The surface covered by the binder was formed by two helices and the neighbouring strands of a Synechococcales toxin, a member of the RelE/ParE family of type II toxin-antitoxin systems. It presented a mixture of hydrophobic, acidic and basic side chains, and the binder was a nanobody (VHH). All structures and binding outcomes here came from computation, not from experiment.

Target sequence: MDIRLLDAARDDLRNGWIFYERQLVGLGDRFLDAIEADVRFLSLYAGIHSKVDGFHRLLIRRFPFALYYLVEEERIDIYAILDCRRDPLLIRSRLQTDRPNP

Starting nanobody: EVQLLESGGGEVQPGGSLRLSCAASGFTFSQYKMSWYRQAPGKQREWVSVIYVIGFTKYAESVKGRFTISRDNAKNTLYLQMSSLRAEDTAVYYCTSGERFSGGNEEEAQYWGQGTLVTVKP

Backbone model:
């Protein structure tokens, strides 16, 4: 199964990198590596994660982030990668904005 | 056995463009983040760019806006599109496979190619 990182999720990764790199040089790269480690298994487990606000949610093991995705035919589309500790209303708004129309 | 074979180097005038390719074999290419490094004569190797499995990319400041890293997992090939080339870009360019990237450091790169020479003539 192919994995596609949508533009908004790509921005999420860049912003996450900046956030952690500002705290400690090299921590941003550890954040990216942690995301990648969990995504590597997504093709085996895609679609079994619980849905939140209409998206499957994969919790990142080593950072307080969640990855939100949908399975589209034979592709996994990653819509958002967001800090779990953010305001739930902001997270919902973000996912509703990015959701493809039925 | 793991092999990384770079190609596409050559001589080019300042402002010109080149596309480097790196053919990979002997490992599951699609599961590895891939990088380009370069080494100018008499200098230490420096990181140029990385592309993650998820498709996220990063560039050294010296090449941002001029170089584009990409990959084709169906062909097991890594690319570096170089444009607006300058004399300081003259170097041997290396393709690498690494498990971890750490702020532009080359640590944790596991496999290295033999390199392809890029010469930007004055």

Residues were numbered sequentially along each chain, without an antibody numbering scheme. Each variant was made from, and compared with, the parent sequence, meaning the best nanobody up to that point.

At the start, CDR2 supplied most of the interface. Its I54 lay against target L5, L13, V39 and I78, and its F56 against target R10, L13, R14 and L32. In CDR1, K33 formed a salt bridge with target D33, and Q31 shared a backbone hydrogen bond with target R40.

The first variant was Y52R+V53I. Binder Y52 had rested on target L32 and E36, while V53 touched E36 and shared a backbone hydrogen bond with it. Predicted binding was stronger, and this became the parent sequence. R52 kept the tyrosine's packing and added salt bridges to target D33 and E36, while I53 stayed against E36 without the hydrogen bond. The pose shifted, bringing binder F56 onto target W17 and giving T57 a backbone hydrogen bond to target R14, although binder K33 lost its salt bridge. Arginine probably suited this acidic helix, but the two mutations were not tested apart.

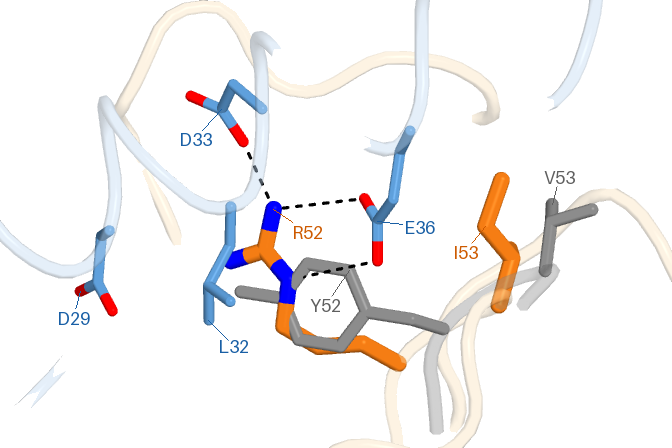
Y52R+V53I beside target D29, L32, D33 and E36, with old side chains in gray, new ones in orange and target residues in blue. In every panel, a dashed line is a polar contact in that particular model; only those that persist from model to model count as bonds in the text.

K58Q replaced a CDR2 lysine that formed a salt bridge with target D29. The mutation was predicted to be harmless but no improvement, so the parent sequence stayed. Glutamine only grazed target W17 and D29, suggesting that the salt bridge had been worth little, as is common where water competes for the charges.

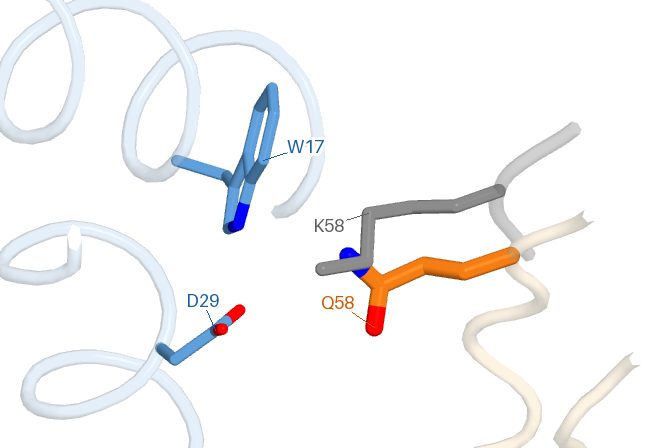
K58Q with target W17 and D29.

R52D reversed the charge of the residue that paired with target D33 and E36 and lay against L32. The predicted loss was large, and the nanobody could no longer be placed reliably. Aspartate was presumably repelled by the acidic helix.

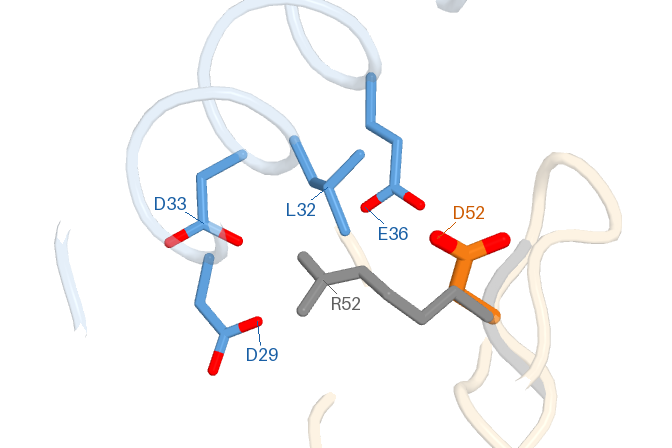
R52D laid onto the parent's pose, near target D29, L32, D33 and E36.

F56W enlarged the CDR2 ring that sat among target L13, R14, W17 and L32. Predicted binding was weaker. Tryptophan touched the same residues, but binder T57 lost its backbone hydrogen bond to target R14 while I53 gained one to target E36. The bulkier ring may have nudged the loop into a less favorable position.

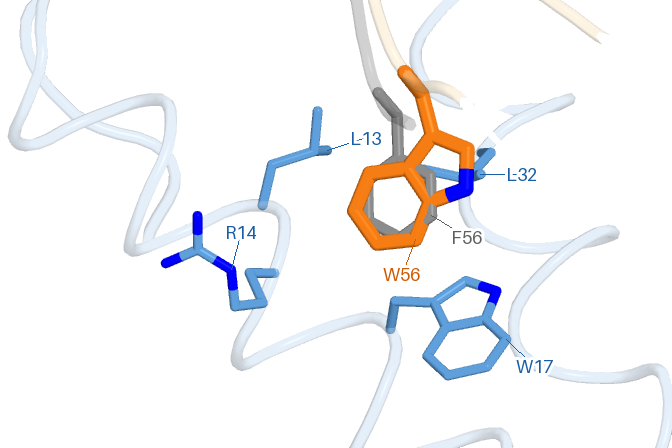
F56W among target L13, R14, W17 and L32.

E106P changed a CDR3 residue that had no lasting contact with the target. Predicted binding was essentially unchanged, and the mutation was not kept. Proline also stayed clear of the target, and the loop apparently tolerated its rigidity.

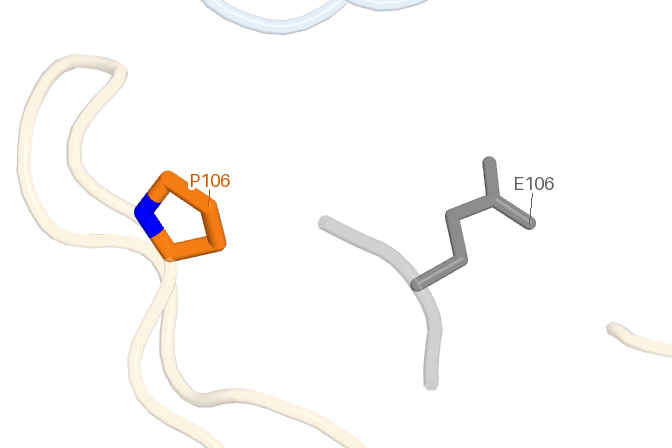
E106P with the old binder laid onto the new pose and no target residue close enough to draw.

R52S put a small polar residue in place of the arginine bridging to target D33 and E36. It was expected to hurt binding. Serine hydrogen-bonded to E36 but no longer reached target L32. Binder K33 took over the salt bridges to D33 and E36, yet this apparently could not replace a side chain that supplied charge and packing together.

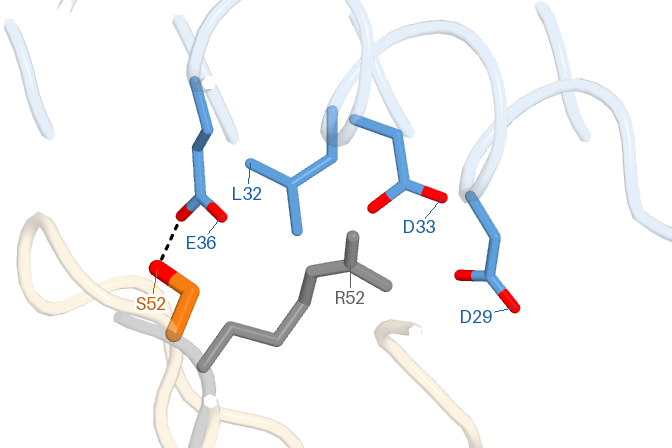
R52S facing target D29, L32, D33 and E36.

F56Y added a hydroxyl to the ring lying against target L13, R14, W17 and L32. The result was a predicted loss. Tyrosine gave up the L13 contact and, as with tryptophan, the backbone bond from binder T57 to target R14 gave way to one from I53 to target E36. In this pose, the site seemed to accommodate phenylalanine better than either larger ring.

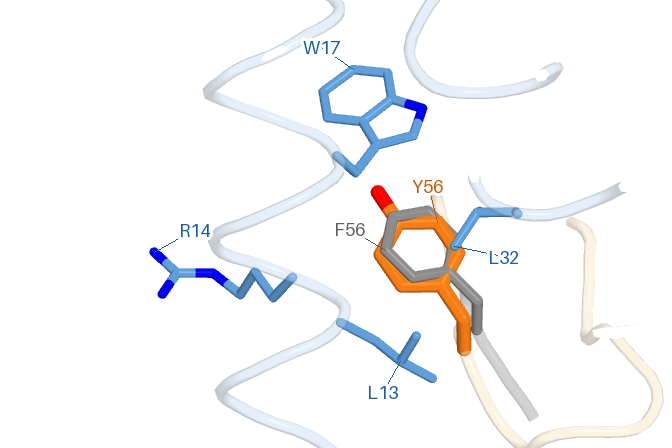
F56Y with target L13, R14, W17 and L32.

F56Y+K58Q+E99R+G103R altered CDR2 and CDR3 together. F56 had occupied the site just described, K58 had paired with target D29, E99 had no stable contact, and G103 had only brushed target D33. The combination gave a predicted gain and became the parent sequence. In a shifted pose, Y56 lay against target L5, R10, L13, R14 and L32, and Q58 hydrogen-bonded to target D29. R103 rested on target W17 and made a backbone hydrogen bond with D29, while R99 approached the similarly charged target R40. Binder R52 added a salt bridge to target D29, and K33 bridged to target D33 and E36, although I54 left target L13. Since neither F56Y nor K58Q had helped alone, the CDR3 arginines may have encouraged a pose that suited tyrosine, but no single mutation could be credited.

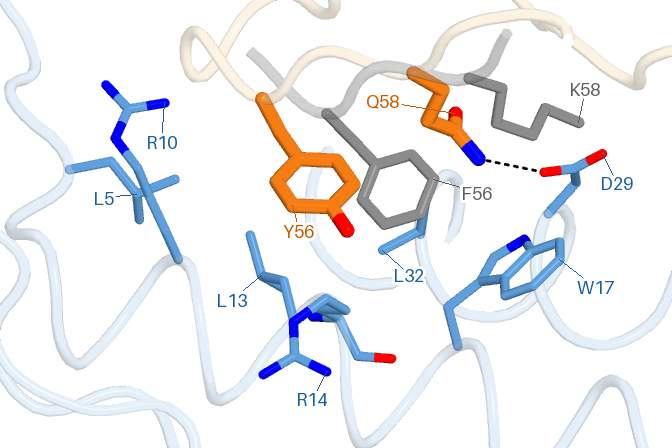
F56Y and K58Q with target L5, R10, L13, R14, W17, D29 and L32.

R99K+S102N changed the CDR3 arginine near target R40 and a serine in glancing contact with target D29. The pair was predicted to be harmful. K99 formed a backbone hydrogen bond with R40, and N102 found no steady partner. Backbone bonds from binder I54 to target E36 and from R103 to target D29 disappeared, but other contacts formed, so the cause was unclear.

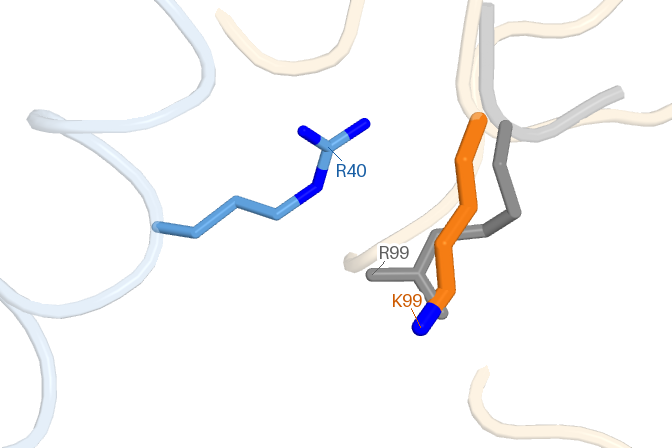
R99K beside target R40.

I54K introduced a charge where isoleucine lay against target E36 and V39 and shared a backbone hydrogen bond with E36. Predicted binding was far weaker, and no dependable pose emerged. The likely reason was the cost of burying a charged amine against a largely hydrophobic patch.

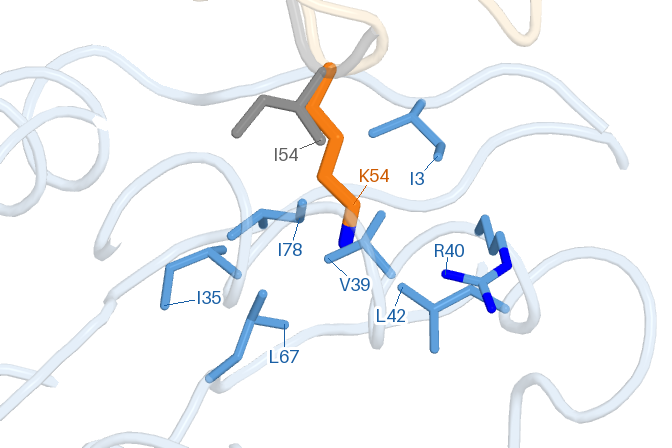
I54K laid onto the parent's pose, among target I3, I35, V39, R40, L42, L67 and I78.

K33V exchanged the CDR1 lysine that formed salt bridges with target D33 and E36 for a short hydrophobic residue. It was predicted to be helpful and was carried into the parent sequence. Valine itself hardly reached E36, but binder I54 regained target L13, and Q31 and R99 formed backbone hydrogen bonds with target R40. Perhaps the lysine had crowded binder R52 at the same acidic residues, and its removal let the loops settle closer.

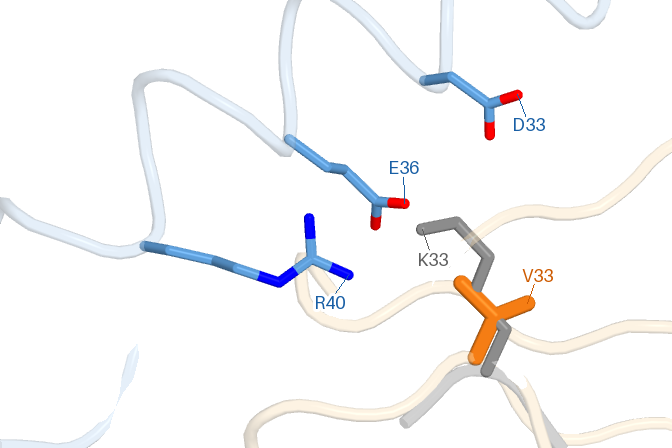
K33V near target D33, E36 and R40.

Y56F+R100K removed the hydroxyl from the ring touching target L5, R10, L13, R14 and L32, and replaced a CDR3 arginine paired with target D33. Predicted binding was weaker. F56 gained target W17 but left L5 and R10, while K100 touched D33 without a salt bridge. Binder R52 lost its bridge to target D29, and G55 its backbone bond to target R10. The preferred ring at position 56 may have changed with the pose, although R100K could also have been responsible.

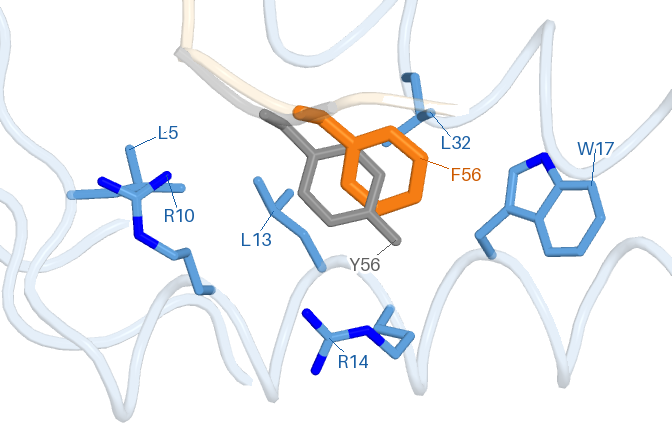
Y56F among target L5, R10, L13, R14, W17 and L32.

Q31M+V33Y+R100S+R103H spanned CDR1 and CDR3. Q31 had contacted target R40, V33 had skimmed target E36, R100 had paired with target D33, and R103 had engaged target W17 and D29. Together the mutations were expected to hurt. M31 and H103 preserved their predecessors' contacts, and H103 added a hydrogen bond to D29, whereas Y33 found no stable partner and S100 made only faint contact. Losing the salt bridge at position 100 was a plausible cause, though it was not isolated.

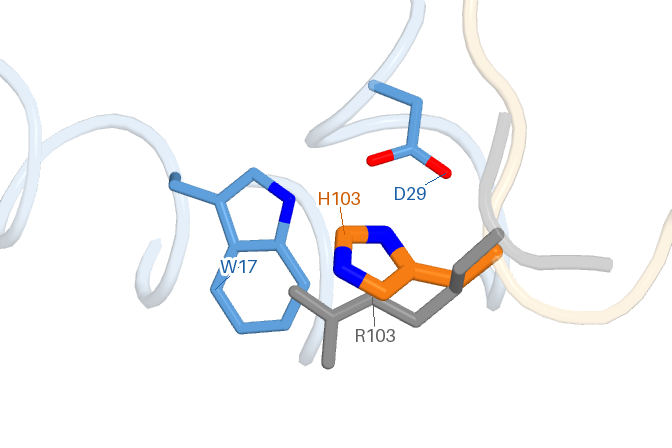
R103H with target W17 and D29.

R52W+G98S+R100S+E108T replaced several charged residues. R52 had bridged to target D29, D33 and E36, R100 to target D33, and E108 in CDR3 to target R30, while G98 had no persistent contact. This variant brought a predicted loss. W52 lay against target L32, D33 and E36, and the other new residues made little or no contact. Binder I54 gained target L5 and R103 formed a salt bridge with target D29, but these apparently did not repay the missing charge pairs.

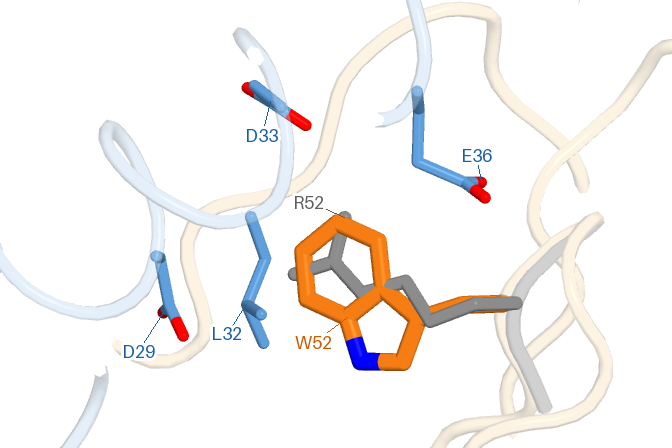
R52W against target D29, L32, D33 and E36.

R52K+Y56D+T57L+R99H changed the arginine facing the acidic helix, the tyrosine among the target's leucines, a threonine just within reach of target R10, and the arginine against target R40. Predicted binding was much weaker, with no trustworthy model of the complex. Placing aspartate in the hydrophobic site of Y56 was chemically the most suspect change, although any of the others could have contributed.

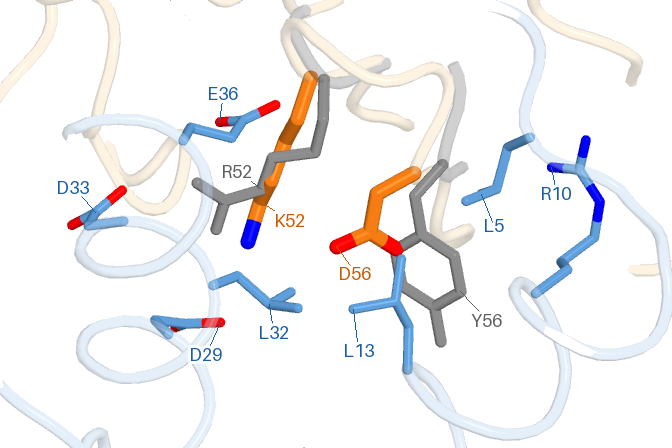
Y56D and R52K laid onto the parent's pose, with target L5, R10, L13, D29, L32, D33 and E36.

F101Q altered a CDR3 residue that engaged target R30 and D33 through backbone hydrogen bonds. It was predicted to be very harmful. Q101 held no steady contact, and the effects spread: binder R100 stopped packing against target D33, R52 lost its bridge to target D29, and I54 lost its backbone bond to target E36. The phenyl ring may have supported the loop shape that presented the backbone to the target.

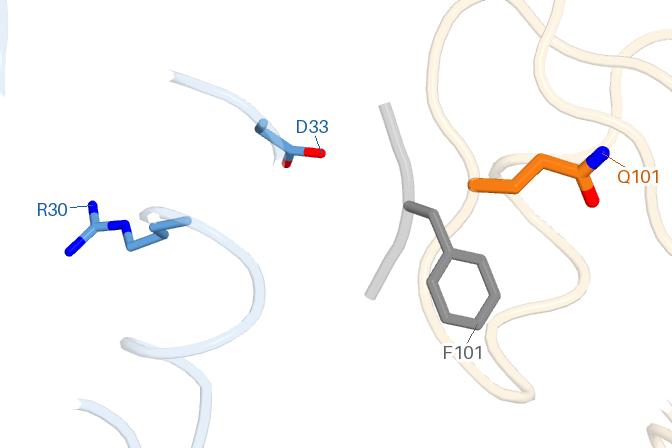
F101Q near target R30 and D33.

R52D was then made in the current parent sequence, where the arginine paired with target D29 as well as D33 and E36. It again produced a large predicted loss and left the pose uncertain, consistent with repulsion between like charges.

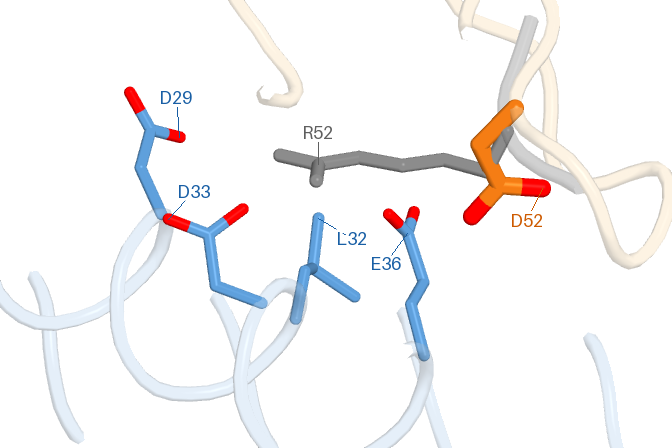
R52D with target D29, L32, D33 and E36.

V33I+E108G enlarged the valine at the edge of target E36 and removed a glutamate that paired with target R30 but also lay near target D33. Predicted binding stayed about the same, and the parent sequence was retained. I33 lightly touched target D33, E36 and R40, G108 made no lasting contact, and binder R52 lost its bridge to target D29. The attraction and repulsion felt by E108 may have roughly cancelled.

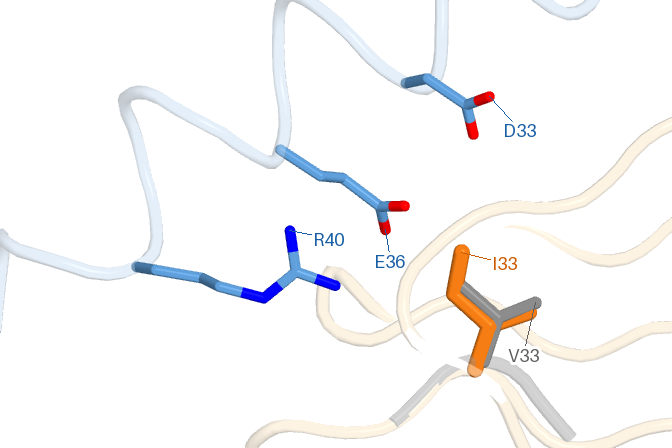
V33I near target D33, E36 and R40.

I54N+R103H replaced the isoleucine against target L13, E36 and V39, along with the arginine at target W17 and D29. The pair was expected to hurt binding severely, and no reliable pose was found. Histidine at 103 had preserved its contacts in an earlier variant, whereas lysine at 54 had also abolished a reliable pose, so a polar residue at 54 was the likelier cause.

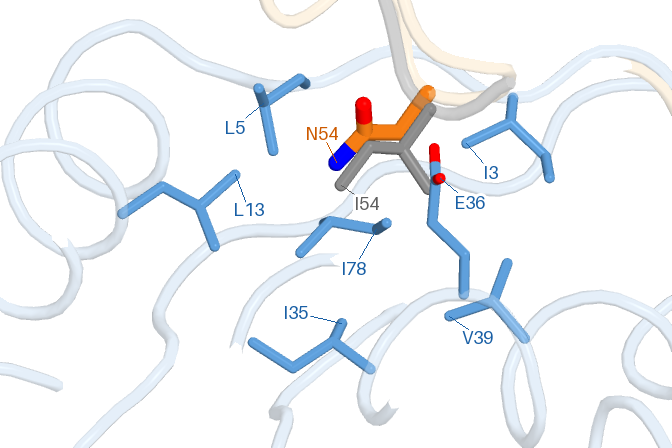
I54N laid onto the parent's pose, among target I3, L5, L13, I35, E36, V39 and I78.

The best design overall carried K33V+Y52R+V53I+F56Y+K58Q+E99R+G103R. Its interface was modelled with confidence, and its predicted binding was far stronger than that of the starting nanobody.

Final sequence: EVQLLESGGGEVQPGGSLRLSCAASGFTFSQYVMSWYRQAPGKQREWVSVIRIIGYTQYAESVKGRFTISRDNAKNTLYLQMSSLRAEDTAVYYCTSGRRFSRGNEEEAQYWGQGTLVTVKP

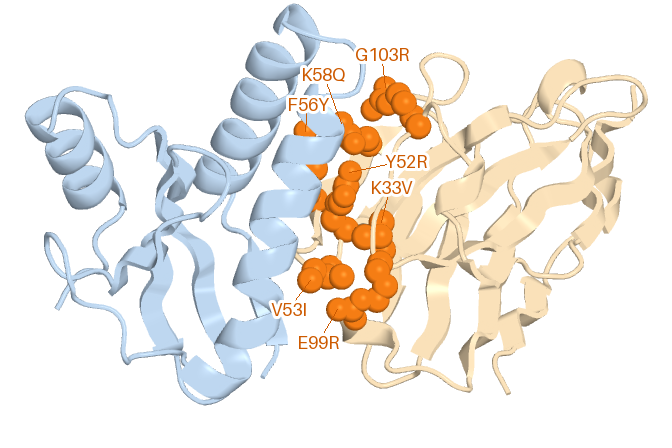
The whole final complex, with the target in pale blue, the binder in pale orange and side chains that differ from the start as orange spheres.

The predictions favored a binder that met the target's hydrophobic patch with nonpolar side chains and its acidic helix with well-placed positive charge. CDR2 carried the core: arginine at 52 facing target D29, D33 and E36, isoleucine at 54 against target L13 and V39, and an aromatic ring at 56 near target L13, R14 and L32. Phenylalanine suited the earlier pose, and tyrosine accompanied the later one. In CDR3 the predictions favored phenylalanine at 101 and, on the less direct evidence of combined mutations, arginines at 100 and 103. At binder position 33 they preferred a small aliphatic residue to lysine, while positions 58, 106 and 108 tolerated change. They argued against an acidic or small residue at 52, a charged or polar one at 54, tryptophan and probably aspartate at 56, and removal of the ring at 101.